User: My target is the sulfur reduction protein DsrE: MADHHYLDNEEKSVVIVMTSGPSTAHRCATPFYIGAILASMEAEVSIFFTMEAVKLAQKGVAESFAAMEGGKTIIEFIRDAKAAGVKLYLCKPAMPGYKLTESDIIEEVDEIANASKMADLILACDKSMFF

My starting antibody Fv is: VH: QVQLQQSGPRLVRPSQTLSLTCAISGDSVTSSGSRWSWIRQSPSRGLEWLGRTGYRSSKYNYYAVSVKSRITVNPDTSRNQFTLQLNSVTPEDTALYYCARLALLLPYLLTFDYWGQGTLVTVSS VL: QSALTQPASVSGSPGQSITISCTGTSSDVRYLYGVSWYQQHPDKAPKVLLYDATKRPSGVSSRFSGSKSGNTASLTISGLQAEDQADYHCSSSLGNRHWVFGGGTKLTVL

Backbone model:
């Protein structure tokens, strides 16, 4: 009795599949911002980088631009999401196409994962979103 | 305007349970924008976070690894307060204990923005 | 042995600026997420000065400013005043679920 809040709800899990990268800069901030807010509301949030979004995980890239002039850099949004507890995954099969090795990847990435990991996350989650 | 008023005993014998209470005014213990925490301070360890309440369920109560087998933090909505229980205390638990509010000062980041006045608890025979 | 390392003491004269560092020493605090700074006068509770490394709550003087680079955050106090003599603590948030504090820095105003 004393250990529970008024409504004892199931933990919510959210997967954000991020496909947008530097060529569509204006699309790159919101997934991290919304992910951070969801995590602060005690959802388990995963962001999976695939397609062009893989470039955001390359050292130096997210530091170099913002979604809007005068706004925070994409790396700052990534770090805000990490501060809120968001887990970040990178699509390993996409790395050779961008000529990336593991040493090229920012430390904020929690796991460099295969496509089966993304499928497992999507099949197990309560909600998924694509950006 | 948020005030946190602490109460509880100042002397506890080894092996007993340390129990402290933090009364809240100017906010609700059930507020979605707030979590409720205990921190202690000693000369040897400095400030040490102990645990916090969740928002939606006690499943989201989190505790420091060093004490998680012995600690419980409980909200009490009827009295608008929250409590610390620390079981099986030893002299190493002697410290100045603070309650504090963790508030969303950014929409995604909990920050300790209001602290109680502190309760010096001595654990000795 | 705190996960966040601060100098044990710093000193300065009225009118000067001083800087207190906070450095992460483990993988959990390598990037110092959610850094906050607290001022604590003798026999008083800590009071938040800065959150998220650089932001000031309402009512905190603009003489207090912060920065962060890599695994190090800094608190700068400009225009040092006698009432600034206190202990200063940094903290880092670990996913809004755990927090670590620095060992604290005693500031003496000469």
């Amino acid at each position: 009795m004393a250990d529970h809040h008024y409504l004892d709800n199931e933990e919510k899990s959210v997967v954000i599949v991020m496909t947008s990268g530097p060529s569509t800069a204006h699309r790159c901030a919101t997934p991290f911002y919304i992910g951070a807010i969801l995590a602060s509301m005690e959802a388990e949030v995963s962001i999976f980088f695939t397609m062009e979004a893989v470039k955001l995980a390359q050292k130096g890239v997210a530091e170099s631009f913002a979604a809007m002039e005068g706004g925070k850099t994409i790396i700052e949004f990534i770090r805000d999401a990490k501060a809120a507890g968001v887990k970040l995954y990178l699509c390993k099969p996409a790395m050779p196409g961008y000529k990336l090795t593991e040493s090229d990847i920012i430390e904020e990435v929690d796991e460099i994962a295969n496509a089966s990991k993304m499928a497992d996350l999507i099949l197990a989650c309560d909600k998924s979103m694509f950006f | 305007q948020v005030q946190l008023q602490q109460s509880g005993p100042r002397l506890v014998r080894p092996s007993q349970t340390l129990s402290l209470t933090c009364a809240i005014s100017g906010d609700s213990v059930t507020s979605s924008g707030s979590r409720w925490s205990w921190i202690r301070q000693s000369p040897s360890r400095g400030l040490e976070w102990l645990g916090r309440t969740g928002y939606r369920s006690s499943k989201y109560n989190y505790y420091a690894v060093s004490v998680k087998s012995r600690i419980t933090v409980n909200p009490d909505t009827s009295r608008n307060q929250f409590t610390l229980q620390l079981n099986s205390v030893t002299p190493e638990d002697t410290a100045l204990y603070y309650c504090a509010r963790l508030a969303l000062l950014l929409p995604y980041l909990l920050t300790f923005d209001y602290w109680g006045q502190g309760t010096l608890v001595t654990v000795s025979s | 042995q705190s996960a966040l390392t601060q100098p044990a003491s710093v000193s300065g004269s009225p009118g000067q600026s001083i800087t207190i560092s906070c450095t992460g020493t483990s993988s959990d605090v390598r990037y110092l997420y959610g850094v906050s700074w607290y001022q604590q006068h003798p026999d008083k509770a800590p009071k938040v000065l800065l959150y998220d490394a650089t932001k000031r709550p309402s009512g905190v003087s603009s003489r207090f400013s912060g920065s962060k680079s890599g695994n190090t955050a800094s608190l700068t106090i400009s225009g040092l005043q006698a009432e600034d003599q206190a202990d200063y603590h940094c903290s880092s948030s670990l996913g809004n679920r755990h927090w670590v504090f620095g060992g604290g820095t005693k500031l003496t105003v000469l």

How does it sit?

Advisor: All structures and outcomes here are computed, with no binding measured. Numbering runs sequentially along each chain.

Heavy-chain Arg35 and Arg52 form salt bridges with target Glu42. In CDR-H3, Pro107 and Tyr108 lie against the target helix bearing Tyr33, and Tyr108 hydrogen-bonds to target Lys72 and Asp80. Light-chain Tyr33 rests on target Arg79, Lys82 and Ala83, while light-chain Arg30 and Tyr31 engage target Glu107.

User: Would heavy-chain Gly54Tyr with light-chain Arg97Asn bind more weakly or more strongly?

Advisor: Far more weakly, the prediction says. Gly54 grazes target Glu42 and Arg97 pairs with target Glu44, but the variant has no reliable placement. Added bulk or lost charge could be responsible.

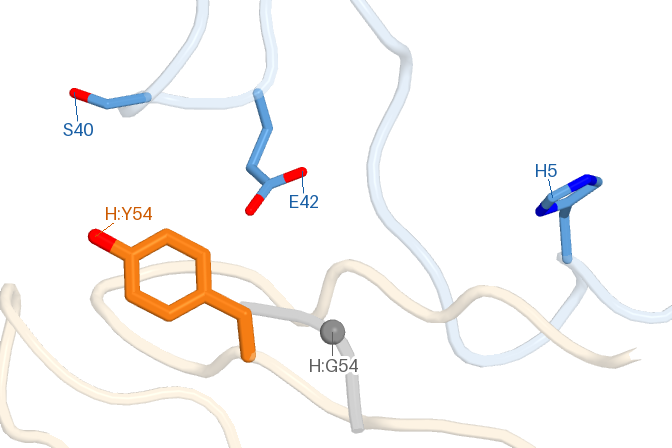
Heavy-chain Gly54Tyr, old residue gray and new orange, with target His5, Ser40 and Glu42 in blue. These views use one predicted model apiece and draw its polar contacts as dashes; only those that persist from model to model count as bonds in the text.

User: Does heavy-chain Leu109Val raise, lower or preserve binding?

Advisor: It sharply lowers predicted binding. This CDR-H3 leucine only brushes target Ala83, so its contacts don't explain why valine leaves the pose uncertain.

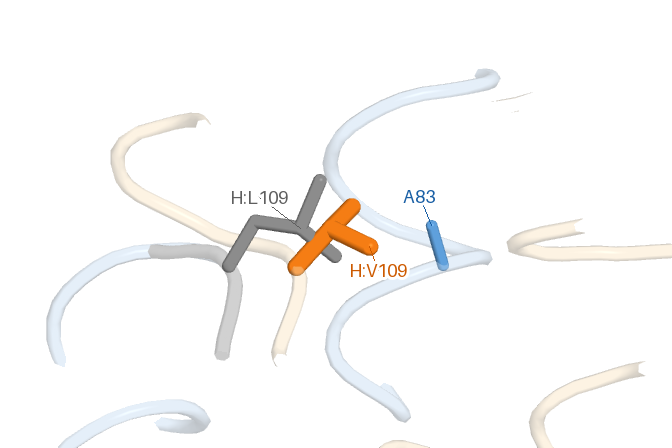
Heavy-chain Leu109Val with target Ala83.

User: My colleague thinks heavy-chain Tyr60Gln with Pro107Ala binds more poorly. Is that true?

Advisor: No, modelled binding is comparable, so the start remains the incumbent. In CDR-H2, Tyr60 lies against target Glu11 and Glu42; glutamine keeps both contacts and hydrogen-bonds to their backbones. Ala107 gives up proline's helix packing and backbone bond to target Ser40. The pose shifts, and gains may offset losses.

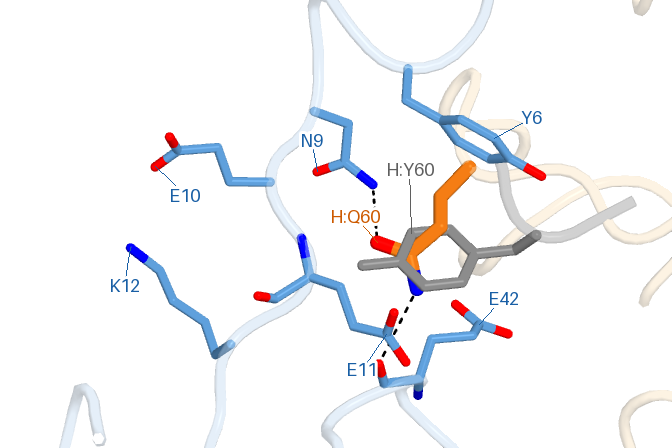
Heavy-chain Tyr60Gln with target residues including Asn9, Glu11 and Glu42.

User: Would light-chain Tyr33Lys be weaker or stronger?

Advisor: It is expected to be much weaker. The ring's packing against target Arg79, Lys82 and Ala83 gives way to an unresolved pose. Lysine may be repelled by that basic patch.

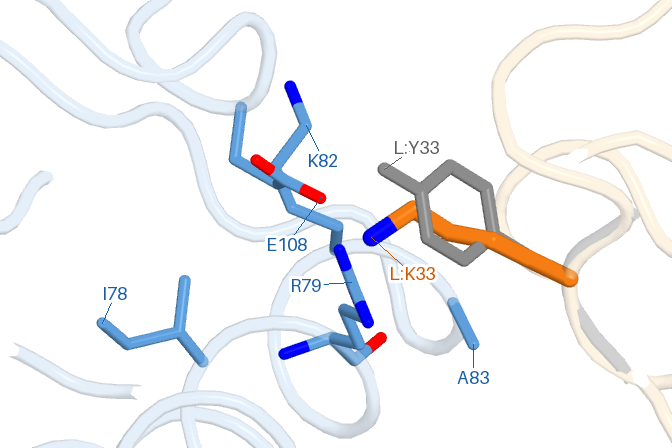
Light-chain Tyr33Lys laid onto the earlier pose, with target Arg79, Lys82 and Ala83.

User: What does heavy-chain Arg35His with light-chain Gly34Ile do to binding?

Advisor: It greatly lowers computed binding, leaving no dependable pose. Arg35, in CDR-H1, holds target Glu42 and the Ser40 backbone, while Gly34 skims target Ala83. Shorter, mostly neutral histidine may lose the salt bridge, or isoleucine may crowd CDR-L1.

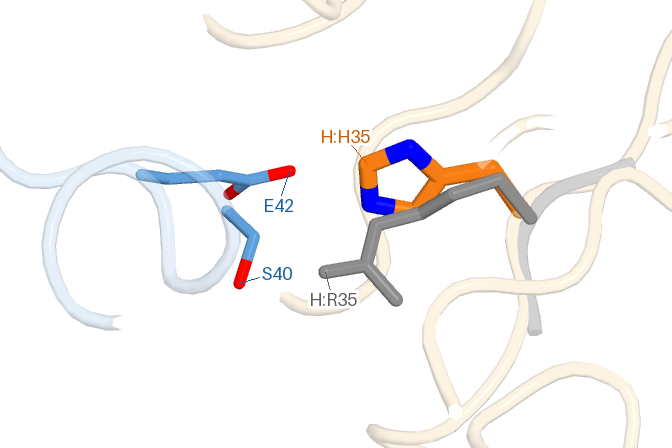
Heavy-chain Arg35His laid onto the earlier pose, with target Ser40 and Glu42.

User: Is light-chain Arg97Lys with His98Tyr worse, as my colleague suspects?

Advisor: No, predicted binding is similar, and the incumbent stays. In CDR-L3, lysine drops arginine's bridge to target Glu44, and neither residue at 98 makes lasting contact. Heavy-chain Arg35 also loses its bridge to target Glu42. The contacts don't show why this costs so little.

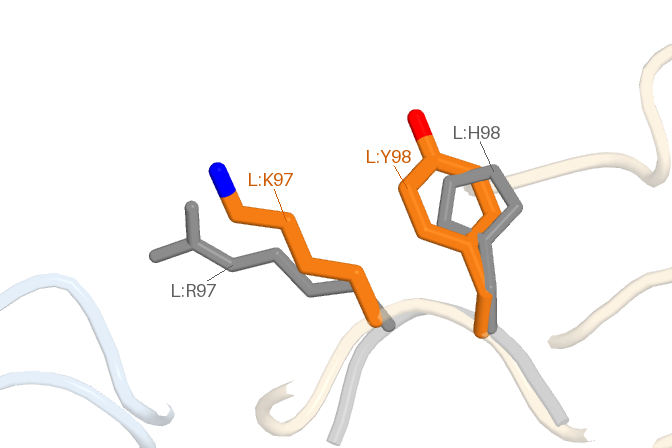
Light-chain Arg97Lys and His98Tyr, the old binder laid onto the new pose, with no target residue close enough to draw.

User: Would heavy-chain Arg35Tyr with Ser57Arg weaken or strengthen binding?

Advisor: It weakens modelled binding severely, and no clear pose emerges. Tyrosine cannot replace arginine's charge at target Glu42, while Ser57, at the edge of target His5 and Asn9, becomes much larger. Both variants replacing Arg35 fare badly, though neither isolates it.

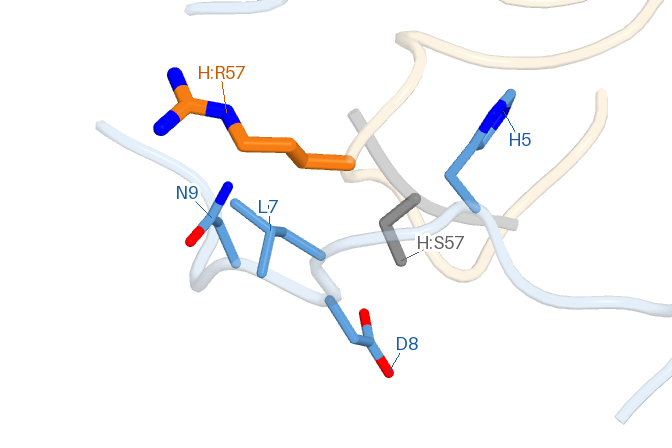
Heavy-chain Ser57Arg laid onto the earlier pose, with target His5, Leu7, Asp8 and Asn9.

User: Does light-chain Tyr31Asn raise, lower or preserve binding?

Advisor: It lowers predicted binding. Tyrosine leans on target Arg79 and hydrogen-bonds to target Glu107. Asparagine may be too short to do either, although its placement is uncertain.

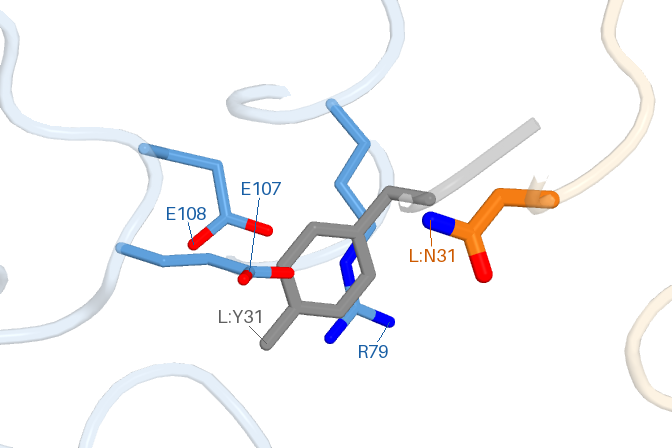
Light-chain Tyr31Asn with target Arg79, Glu107 and Glu108.

User: My colleague expects light-chain Tyr33Gln to bind more poorly. Do you agree?

Advisor: Yes, far more poorly by prediction. Flexible, polar glutamine replaces the ring lying along target Arg79, Lys82 and Ala83, and the complex has no trustworthy arrangement.

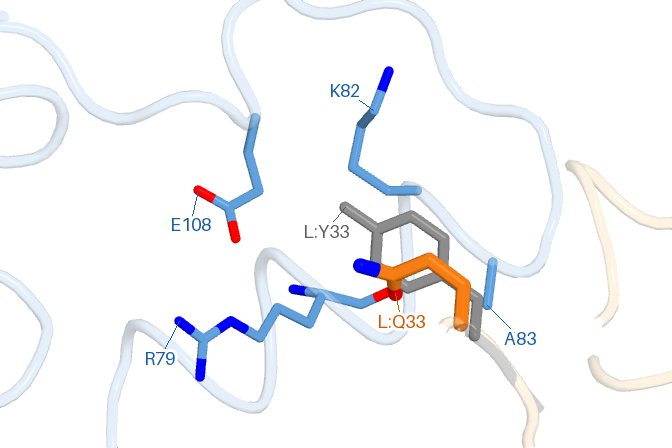
Light-chain Tyr33Gln with target Arg79, Lys82, Ala83 and Glu108.

User: Would light-chain Tyr33Thr be weaker or stronger?

Advisor: Probably neither; computed binding is roughly equal, so the start remains the incumbent. Threonine surrenders the ring's packing and just grazes target Asp80, but heavy-chain Leu105 gains contact with target Ile37 and Met41, perhaps compensating. Ring loss alone therefore cannot explain the lysine and glutamine results.

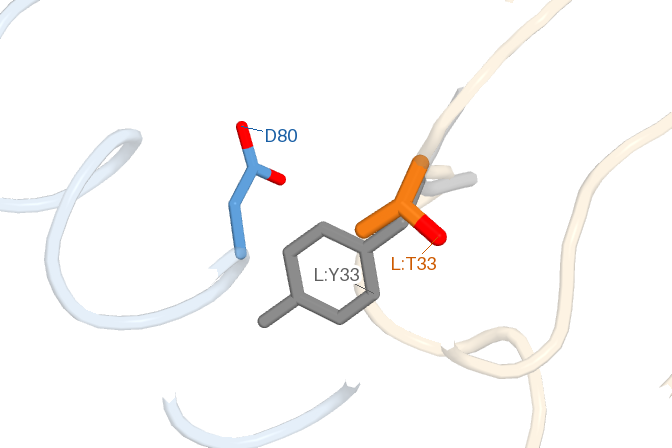
Light-chain Tyr33Thr, the old binder laid onto the new pose, with target Asp80.

User: What does heavy-chain Asn61Arg with Tyr108Trp do to binding?

Advisor: It raises predicted binding, and this variant becomes the incumbent. Tryptophan keeps tyrosine's contact with target Tyr33 and hydrogen bond to target Asp80, exchanging target Ala36 and Lys72 for Ala83 and Ala84. Its broader ring plausibly suits that small nonpolar patch. Neither residue at 61 holds the target steadily, but the pose shifts, so neither mutation earns sole credit.

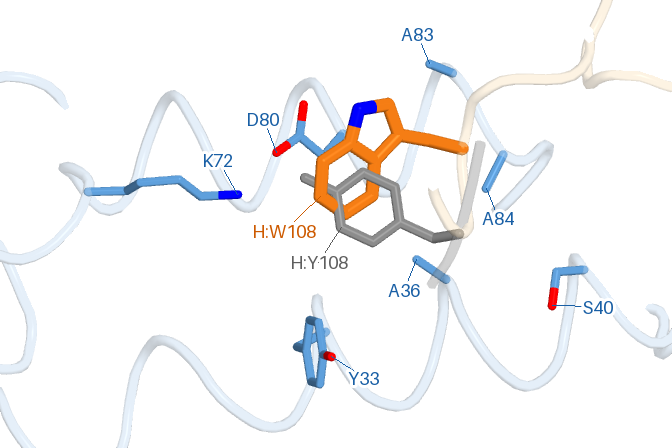
Heavy-chain Tyr108Trp with target residues including Tyr33, Asp80, Ala83 and Ala84.

User: Is my colleague right that light-chain Tyr31Arg binds more poorly than this incumbent?

Advisor: No, it is predicted to bind more strongly and is carried forward. In the shifted pose, Tyr31 has no stable contact. Arginine forms salt bridges with target Glu107 and Glu108, which apparently outweigh repulsion from nearby target Arg79.

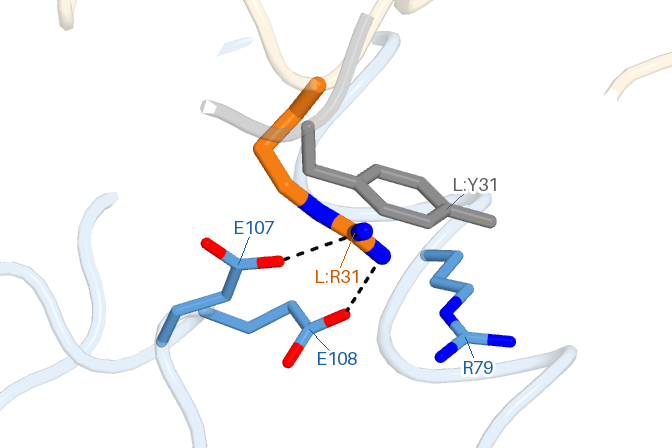
Light-chain Tyr31Arg with target Arg79, Glu107 and Glu108.

User: Would light-chain Tyr33Phe be weaker or stronger?

Advisor: Probably neither; modelled binding is about level, and tyrosine stays. Phenylalanine keeps target Lys82 and Ala83 but loses Arg79, suggesting that the hydroxyl adds little.

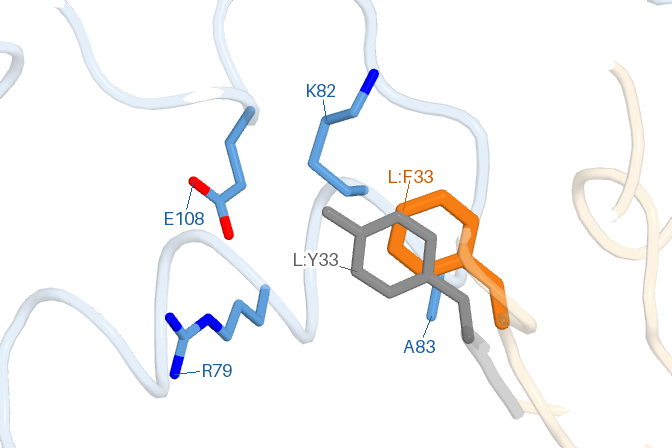
Light-chain Tyr33Phe with target Arg79, Lys82, Ala83 and Glu108.

User: Does heavy-chain Lys59Trp raise, lower or preserve binding?

Advisor: It raises computed binding, giving a new incumbent. Lysine's salt bridge to target Glu10 gives way to a glancing contact with target Asn9. Nearby in CDR-H2, Arg56 replaces Tyr55 against target Met41. These contacts don't readily explain the gain.

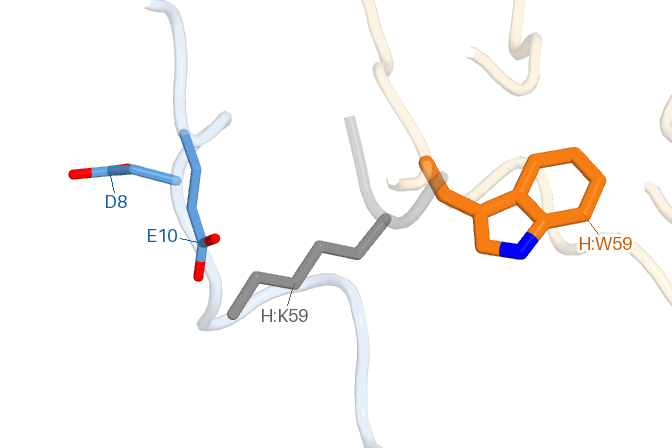
Heavy-chain Lys59Trp with target Asp8 and Glu10.

User: My colleague thinks heavy-chain Tyr60Arg binds more poorly. What is your view?

Advisor: The prediction agrees, by a wide margin. Tyrosine lies against target Asn9, Glu11 and Glu42; arginine keeps the latter two and bonds to the backbone of target Glu10. Meanwhile, heavy-chain Trp108 loses its hydrogen bond to target Asp80, which may contribute. Acidic neighbours alone don't make a site suitable for arginine.

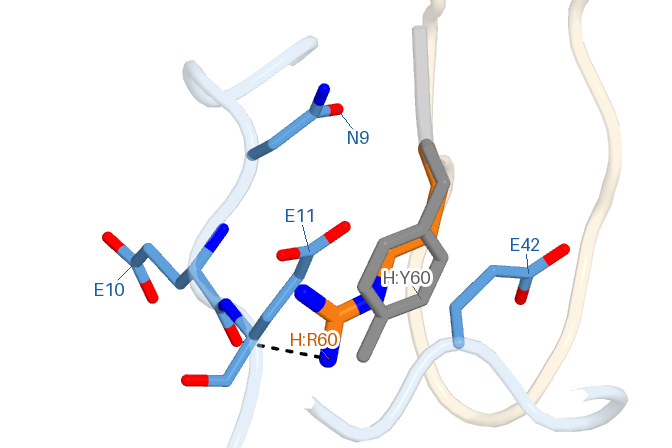
Heavy-chain Tyr60Arg with target Asn9, Glu10, Glu11 and Glu42.

User: Which design comes out best?

Advisor: The one carrying heavy-chain Lys59Trp, Asn61Arg and Tyr108Trp with light-chain Tyr31Arg. It is predicted to bind far better than the start, with a confidently modelled interface.

Its sequence is: VH: QVQLQQSGPRLVRPSQTLSLTCAISGDSVTSSGSRWSWIRQSPSRGLEWLGRTGYRSSWYRYYAVSVKSRITVNPDTSRNQFTLQLNSVTPEDTALYYCARLALLLPWLLTFDYWGQGTLVTVSS VL: QSALTQPASVSGSPGQSITISCTGTSSDVRRLYGVSWYQQHPDKAPKVLLYDATKRPSGVSSRFSGSKSGNTASLTISGLQAEDQADYHCSSSLGNRHWVFGGGTKLTVL

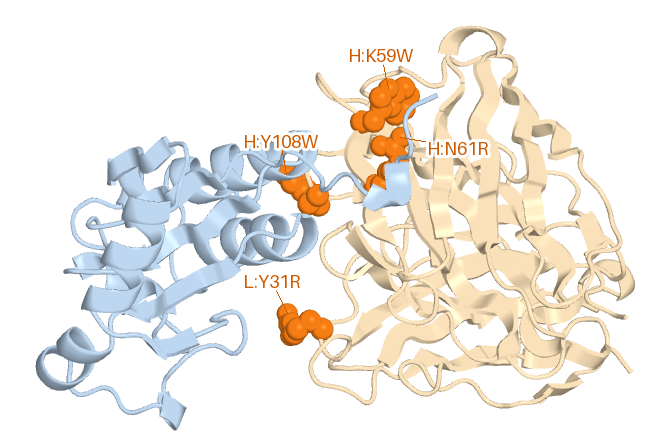
The final complex, target pale blue and binder pale orange, with side chains changed from the start as orange spheres.

User: What does this target want from a binder?

Advisor: The predictions favor arginines that reach its glutamates: heavy-chain Arg35 and Arg52 and light-chain Arg97 around target Glu42, and light-chain Arg31 at target Glu107 and Glu108. Against the helices they favor nonpolar packing from heavy-chain Pro107 and Trp108, the latter also hydrogen-bonding to target Asp80, though its gain comes paired with heavy-chain Arg61. They also prefer tryptophan to lysine at heavy-chain 59, for unclear reasons.

Light-chain 33 accepts tyrosine, phenylalanine or threonine, but lysine and glutamine are disfavored. The predictions likewise argue against asparagine at light-chain 31, arginine at heavy-chain 60, valine at heavy-chain 109 and, less certainly, replacing heavy-chain Arg35.